Mutating a helical minibinder against a Tepidibacillus fermentans protein

The target, a putative secreted protein from Tepidibacillus fermentans: MAIAGKGGSVYIGTNKVAEIDQWSVDFKADTKETTNFDSNGWKEFIQTINEWSGKIEGNFKPTDTTGQAALITAFMNGTTVSVEFRIDSTKKITGTAYLESIGLEAKVDDKQTFKADFRGTGQPTVTLT

The starting binder, 76 residues long: PSPKMRKKLIKLAKEILKVIFSSIKDMKREIKEEIEEKGASKKEEKKIARRIAKKYSPDIISLVKLYFYLLKKINS

Computed backbone of the complex, before any changes:
């Protein structure tokens, strides 16, 4: 299941990441087959491992010391960040993640783009109230 | 860094370098276009170039700093 937020905001700790215009969070669960001779010819499954990931995209702003530059630094150092994906001031997803990739794109007649992919570690917190 | 991480850092370094050159190219294009649009004298050309370079320099300086820091990580 994926949750996407356009027009929302992204925070690292208490610092807003500048120039982000979209984000998404994906939740995934694996299942394992438990079918046995008592199953009457139907497959049975259990849910095993849960994981989450996130993506952000926006205009590249290298002077964003506490946001975009901090994410690049965390990627370079292989350290985790506390990331918060806000739909609004009360509805958000918060979690701990590694930076799995950083993408920068320069186009001749377009703005430079910044992209970051997060690999979640541990259970995230989802607040919808 | 691991060989896999070093490969990712090299890729990022190449991307940063492309953004630096693209930013310099955009700066030069903006200077040329304003000079042509205004029919600027040689004195005004220098003023236009200085103003636009000051506009771009914070971004270019930040990128150059990130690039050299990244090279350190690759070679550490």
């Amino acid at each position: 299941m994926a949750i996407a937020g356009k027009g929302g905001s992204v925070y690292i700790g208490t610092n807003k990441v500048a120039e982000i215009d979209q984000w998404s969070v994906d939740f995934k669960a694996d299942t394992k087959e438990t079918t046995n001779f008592d199953s009457n010819g139907w497959k049975e499954f259990i849910q095993t491992i849960n994981e989450w990931s996130g993506k952000i995209e926006g205009n590249f702003k290298p002077t964003d010391t506490t946001g975009q530059a901090a994410l690049i630094t965390a990627f370079m150092n292989g350290t985790t960040v506390s990331v918060e994906f806000r739909i609004d001031s009360t509805k958000k997803i918060t979690g701990t993640a590694y930076l799995e990739s950083i993408g920068l794109e320069a186009k001749v007649d377009d703005k430079q783009t910044f992209k970051a992919d997060f690999r979640g570690t541990g259970q995230p917190t989802v607040t919808l109230t | 860094p691991s060989p896999k991480m070093r490969k990712k850092l090299i890729k990022l370094a190449k991307e940063i370098l492309k953004v630096i050159f693209s930013s310099i190219k955009d700066m030069k294009r903006e200077i040329k276009e304003e000079i042509e649009e205004k029919g600027a004298s040689k004195k005004e050309e220098k003023k236009i170039a200085r103003r636009i370079a000051k506009k771009y320099s914070p971004d270019i300086i930040s990128l150059v700093k990130l690039y050299f820091y990244l090279l350190k990580k690759i070679n550490s």

The site on the target spanned a helix (Ile72, Phe75, Met76, Asn77), a loop (Phe60, Pro62, Thr63) and strand residues from Glu100 to Gln112, including the hydrophobic Ile102 and Leu104. The binder's helix 1 ran from Phe75 along the strands, while its helix 2 lay against the loop and the target's helix. All structures and changes in binding described here came from computation, with nothing measured in the laboratory.

1. The first round made Ile16Phe/Val19Arg in helix 1. Ile16 had only grazed the target's Leu104, while Val19 had rested on its Phe60 and Gln112. The variant was inferior by the score, and the starting design was kept. No reliable binding pose emerged. Larger side chains may have crowded the interface, or a charge may have been unwelcome beside Phe60, but the two mutations could not be judged separately.

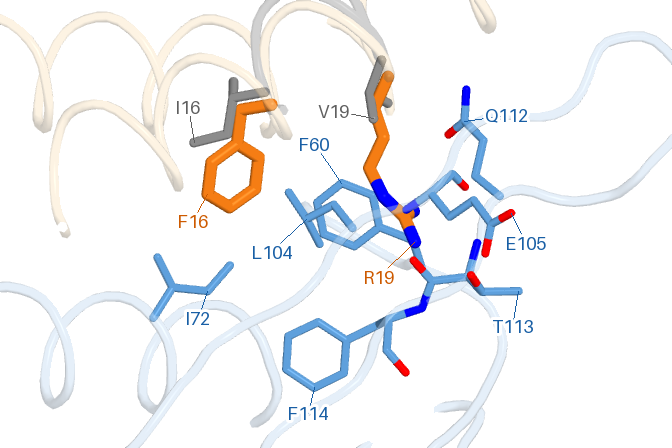
Ile16Phe/Val19Arg laid onto the earlier pose, with old side chains in gray, new ones in orange and target residues, including Phe60, Leu104 and Gln112, in blue. Dashes in these pictures mark polar contacts in a single prediction; the text counts only contacts that most of the models share.

2. Asp26Asn changed a helix 1 residue that had no consistent contact with the target. The result was far superior by the score and became the best design so far. Asn26 settled against the target's Asp110, and the binder's Arg29 gained a salt bridge to that same residue. Asparagine is close to aspartate in shape but uncharged, so the mutation probably relieved repulsion between two carboxylates.

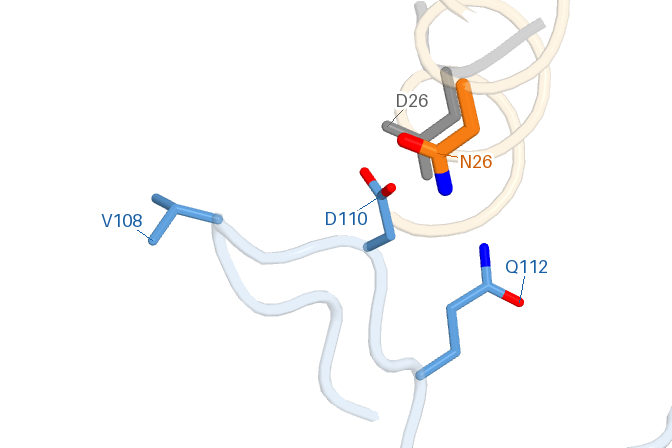
Asp26Asn with the target's Val108, Asp110 and Gln112.

3. Met5Trp/Glu15Tyr put two aromatic residues into helix 1. Met5 had leaned on the target's Phe75, and Glu15 had touched the target's Leu104 and hydrogen-bonded to its backbone. By the score, this pair was far inferior, and it was dropped. Both rings kept the old packing partners, but the hydrogen bond disappeared, as did the one from the binder's Lys8 to the target's Glu100 backbone. The target's Met76 also traded the binder's Leu9 for Leu12, suggesting that added bulk had shifted the helix.

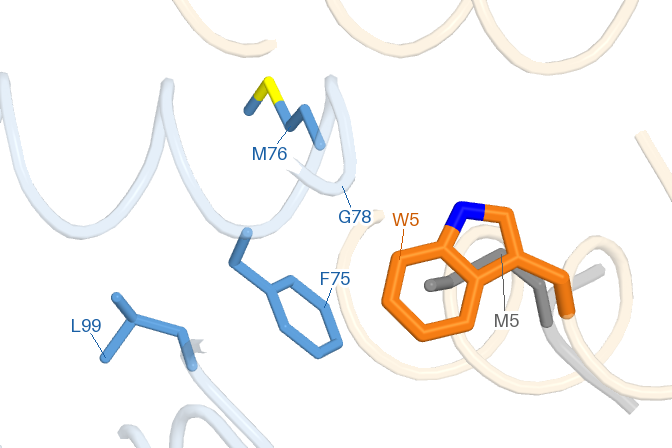
Met5Trp among the target's Phe75, Met76, Gly78 and Leu99.

4. Val19Ala/Lys73Leu altered both helices. Val19 had contacted the target's Phe60 and Gln112, while Lys73 had lain along the target's Met76 and hydrogen-bonded to Asn77. The variant proved far inferior by the score and was set aside. Ala19 retained a backbone hydrogen bond to Gln112 but lost the packing, and Leu73 kept only Met76. The binder's Asn26 and Arg29 left Asp110, and its Leu9 left Phe75, while its Ser22 and Lys25 picked up the target stretch from Ala106 to Val108. Alanine may have been too small to cover Phe60, though its effect was not isolated.

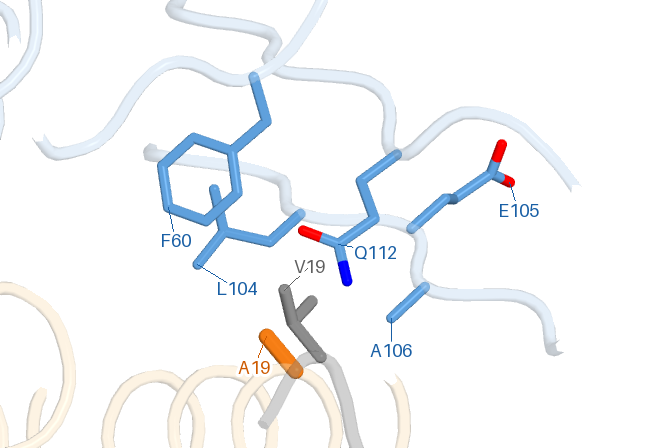
Val19Ala with the target's Phe60, Leu104, Ala106 and Gln112.

5. Tyr69Gly removed a helix 2 side chain that had covered the target's Met76 and hydrogen-bonded to Asn77. The score was essentially unchanged, and the mutation was not adopted. Gly69 hardly reached Met76, and the binder's Lys73 also lost its bond to Asn77. On helix 1, Asn26 left the target's Asp110, Arg29 switched from Asp110 to Asp109, and Val19 gained Ala106. The tyrosine and the bonds to Asn77 therefore seemed dispensable.

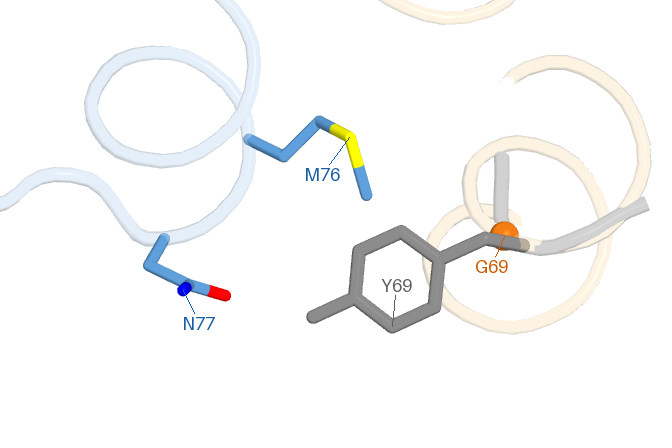
Tyr69Gly beside the target's Met76 and Asn77.

6. Next came Leu9Val/Asp59Trp. Leu9 in helix 1 had nestled against the target's Phe75 and Met76, and Asp59 in helix 2 against its Pro62. Far inferior by the score, the variant was discarded. It could not be placed on the target with confidence, so there were no contacts to explain the result. Valine's shorter reach and lower helix propensity were possible causes, as was tryptophan's bulk beside the loop.

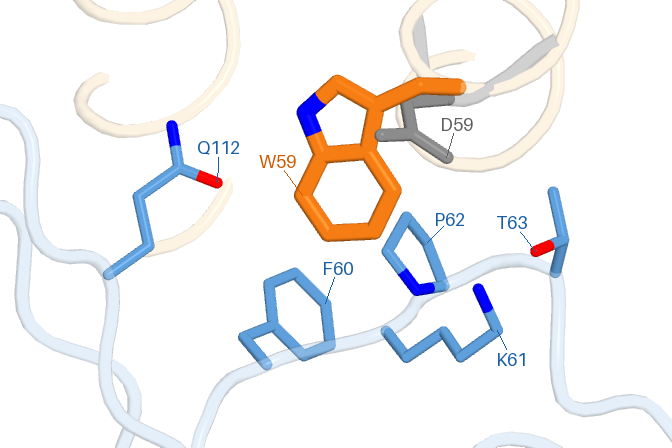
Asp59Trp laid onto the earlier pose, near the target's Phe60, Lys61, Pro62 and Thr63.

7. Asn26Arg replaced the helix 1 asparagine that had sat against the target's Asp110. The two designs were about level by the score, so Asn26 stayed. Arg26 kept the contact and added a hydrogen bond to the Asp110 backbone. That neutral and positive residues served similarly suggested that the earlier gain had come mainly from removing a negative charge.

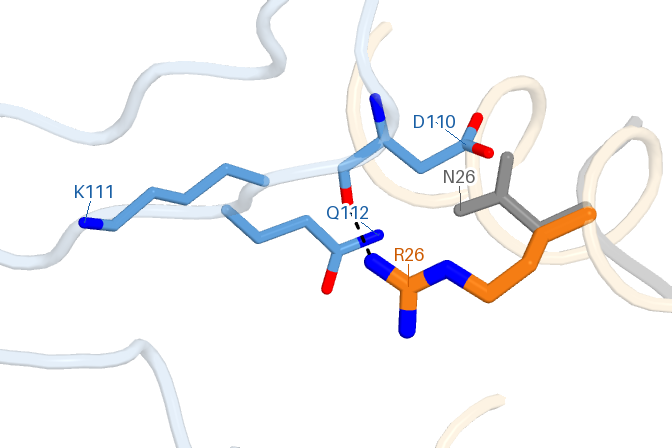
Asn26Arg with the target's Asp110, Lys111 and Gln112.

8. Glu15Val/Asn26Leu made two polar positions in helix 1 hydrophobic. Glu15 had bonded to the backbone of the target's Leu104, and Asn26 had touched its Asp110. This combination was far inferior by the score and went no further. No dependable pose was found. Neither new side chain could form hydrogen bonds, so either might have been a poor neighbor for these polar groups on the strands.

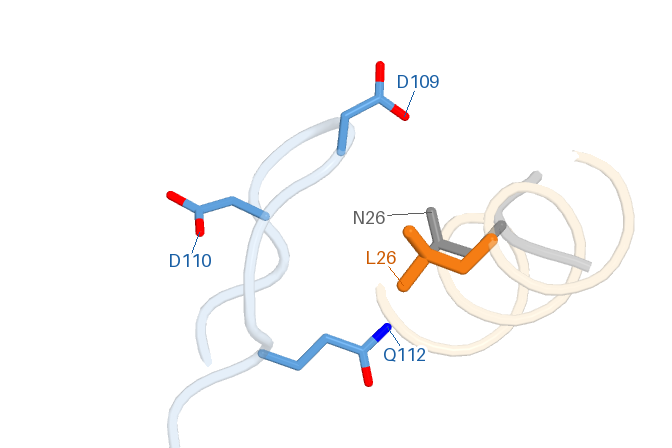
Asn26Leu near the target's Asp109, Asp110 and Gln112.

9. Glu15Asp shortened by one carbon the helix 1 side chain that had reached the target's Leu104 backbone. The score stayed about the same, and Glu15 was retained. Asp15 made no hydrogen bond and only brushed Leu104, and the binder's Arg29 lost its salt bridge to the target's Asp110. Neither interaction appeared essential. What aspartate preserved, unlike tyrosine or valine, was an acidic group, which may have mattered more than the particular bond.

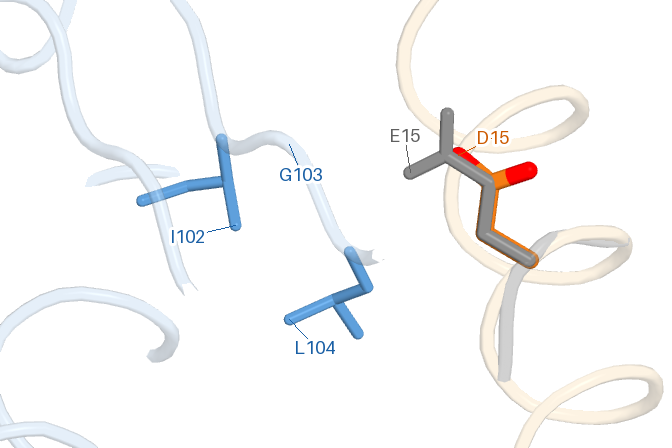
Glu15Asp alongside the target's Ile102, Gly103 and Leu104.

10. Leu63Tyr/Leu70Met exchanged two leucines in helix 2. Leu63 had fitted against the target's Phe60 and Pro62, and Leu70 against its Met76. The score placed the variant as far inferior, and both leucines stayed. The pose was too uncertain to interpret. A rigid ring with a hydroxyl at position 63 seemed the likelier obstacle, since methionine is flexible and near leucine in size, but neither was tested alone.

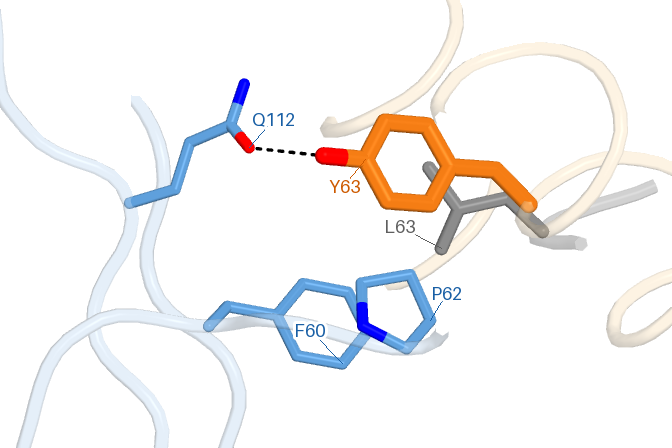
Leu63Tyr with the target's Phe60, Pro62 and Gln112.

11. Arg29Glu/Asp59Ser reversed a charge in helix 1 and removed one in helix 2. Arg29 had paired with the target's Asp110, and Asp59 had touched its Pro62. The outcome was far inferior by the score, and neither mutation was kept. No trustworthy pose resulted. Glu29 may have restored the kind of repulsion suspected for Asp26. However, both variants lacking Asp59 had fared badly, so its loss could also have contributed.

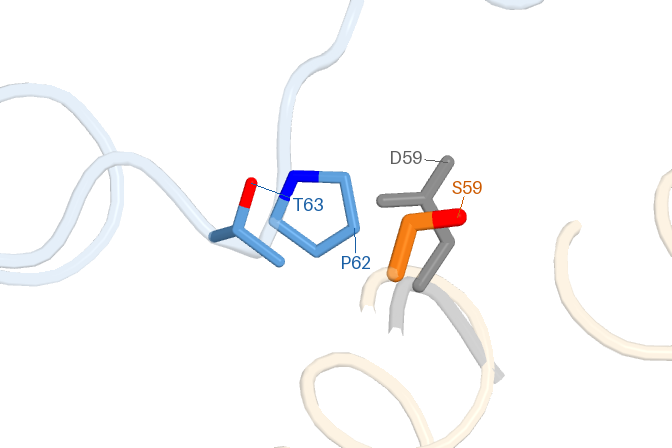
Asp59Ser laid onto the earlier pose, beside the target's Pro62 and Thr63.

12. Leu9Met put a more flexible hydrophobic residue into helix 1, where leucine had contacted the target's Phe75 and Met76. It was comparable by the score to the best design so far, which remained in place. Met9 held on to Met76 but no longer rested on Phe75. That contact may have been expendable because other binder residues, including Lys8 and Leu12, still covered the ring.

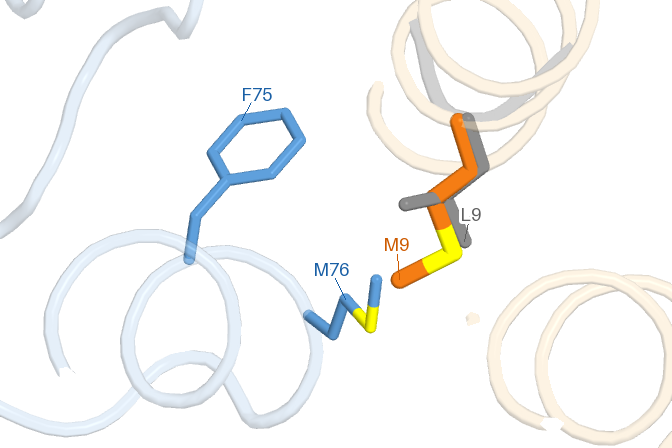
Leu9Met with the target's Phe75 and Met76.

13. Lys8Glu/Ile16His changed two helix 1 residues. Lys8 had lain across the target's Phe75 and hydrogen-bonded to its Glu100 backbone, while Ile16 had scarcely met its Leu104. By the score the variant was far inferior, and it was rejected. The prediction gave no reliable pose. Glutamate could not donate lysine's hydrogen bond and might have been repelled by Glu100. Alternatively, histidine's ring may have fitted poorly at position 16, as phenylalanine's might have in round 1.

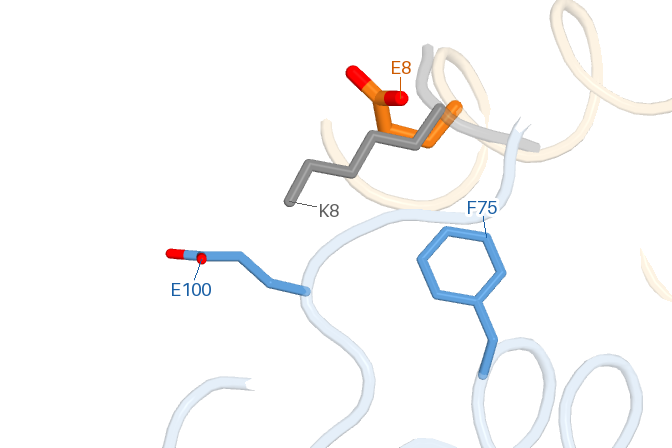
Lys8Glu near the target's Phe75 and Glu100.

14. Glu15Lys/Leu66Phe combined a charge reversal in helix 1 with a larger side chain in helix 2. Glu15 had bonded to the target's Leu104 backbone, and Leu66 had contacted its Ile72 and Met76. The pair was far inferior by the score and was not carried forward. Lys15 still touched Leu104, without the hydrogen bond. Phe66 kept both partners and added the target's Ala69, and the binder's Ser62 gained a hydrogen bond to the target's Pro62 backbone. Extra contacts thus did not ensure stronger predicted binding. The charge reversal or crowding by the ring may have outweighed them.

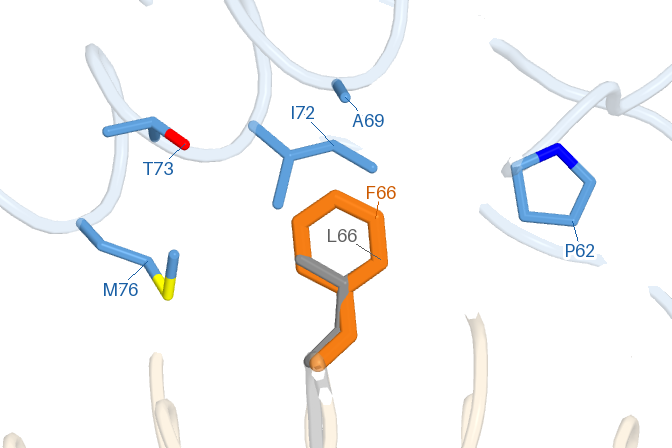
Leu66Phe among the target's Pro62, Ala69, Ile72 and Met76.

15. Leu9Phe/Glu15Val again involved helix 1, where Leu9 had met the target's Phe75 and Met76, and Glu15 its Leu104. This round was far inferior by the score, leaving the best design so far unchanged. No pose could be assigned with confidence. Every variant without an acid at position 15 had now done poorly, which cast suspicion on Val15. Each had carried a second mutation, however, and here Phe9 might simply have been too bulky.

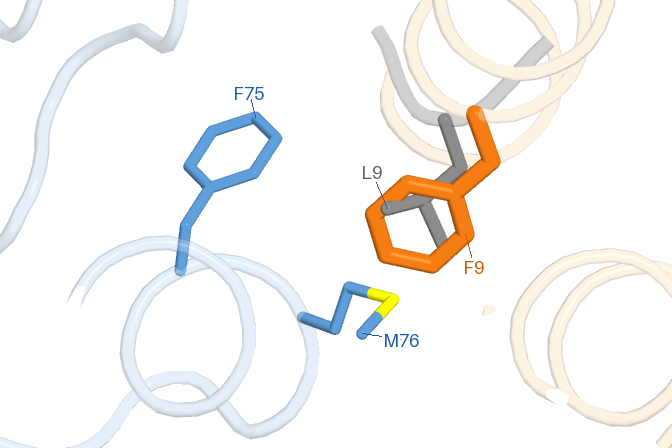
Leu9Phe beside the target's Phe75 and Met76.

16. Ser62Ala/Tyr69Glu modified helix 2. Ser62 had sat against the target's Pro62, while Tyr69 had contacted its Met76 and hydrogen-bonded to Asn77. The variant was superior by the score, and both mutations were carried forward. Ala62 stayed on Pro62, Glu69 only skimmed Met76, and the binder's Asn26 and Arg29 lost contact with the target's Asp110. Alanine favors helices and offers proline a nonpolar surface, while glutamate might have complemented the binder's nearby lysines. Either could have helped, but the contacts did not explain the gain.

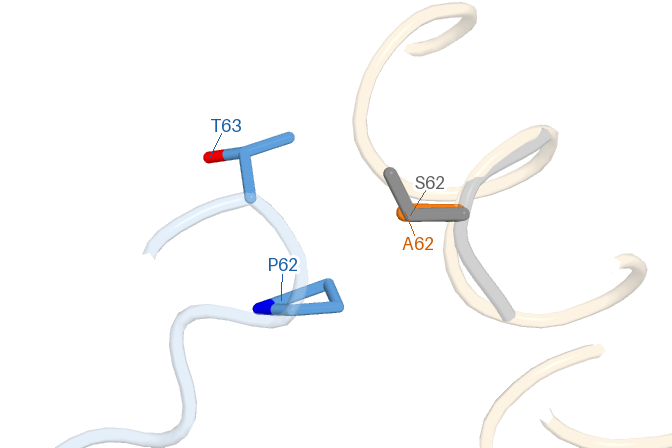
Ser62Ala with the target's Pro62 and Thr63.

17. Ile16Thr/Tyr67Phe changed one residue in each helix. In the best design so far, Ile16 had rested on the target's Leu104, and Tyr67 had made no lasting target contact. Superior by the score, this variant took the lead. Thr16 touched Leu104 only lightly, Phe67 remained out of contact, and the binder's Ser22 gained a hydrogen bond to the target's Gln112. The smaller side chains may have let the helices settle differently, though neither mutation could be credited alone.

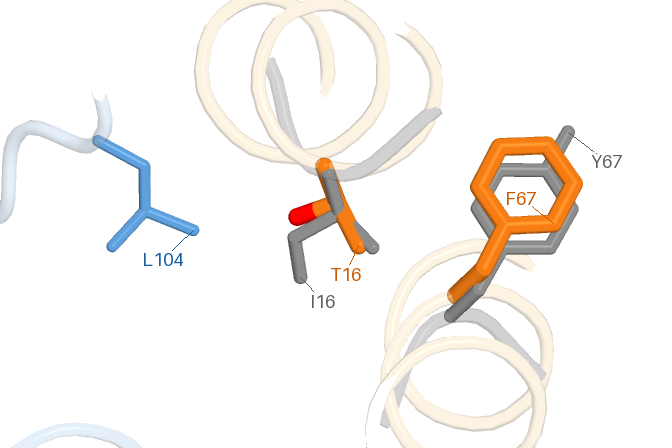
Ile16Thr/Tyr67Phe with the target's Leu104.

The best design overall carried Ile16Thr/Asp26Asn/Ser62Ala/Tyr67Phe/Tyr69Glu: PSPKMRKKLIKLAKETLKVIFSSIKNMKREIKEEIEEKGASKKEEKKIARRIAKKYSPDIIALVKLFFELLKKINS

It was far superior to the starting design by the score, and its interface was predicted with confidence. In this final model, the binder's Asn26 and Arg29 again engaged the target's Asp110, through a hydrogen bond to its backbone and a salt bridge, respectively.

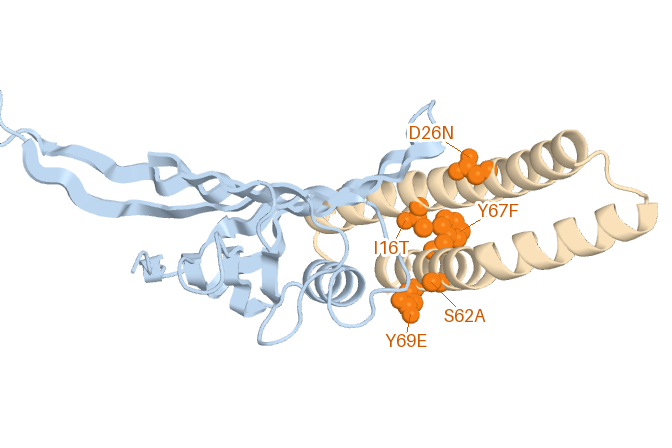
The whole final complex, with the target in pale blue, the binder in pale orange and side chains that differ from the start as orange spheres.

The predictions favored a binder that covered this target's hydrophobic surface with medium-sized nonpolar side chains. On helix 1, Met5, Leu9 and Leu12 together covered the target's Phe75, Met76, Ile102 and Leu104, and Val19 met Phe60. On helix 2, Ala62 and Leu63 lay against the target's loop, Leu66 against Ile72 and Leu70 against Met76. Around this core, the binder's Lys8 and Glu15 reached the strand backbone, Ser22 and Ser23 bonded to the target's Gln112, and Asp59 bordered its Pro62.

The clearest preference was for asparagine or arginine over aspartate at binder position 26, facing the target's Asp110. Position 15 accepted either acid, position 9 accepted leucine or methionine, and position 69 did not need its tyrosine. More tentatively, because the evidence came from paired mutations, the predictions favored avoiding new rings at binder positions 5, 9, 16, 59, 63 and 66, acids at 8 and 29, the loss of the acids at 15 and 59, and a much smaller or charged residue in place of Val19.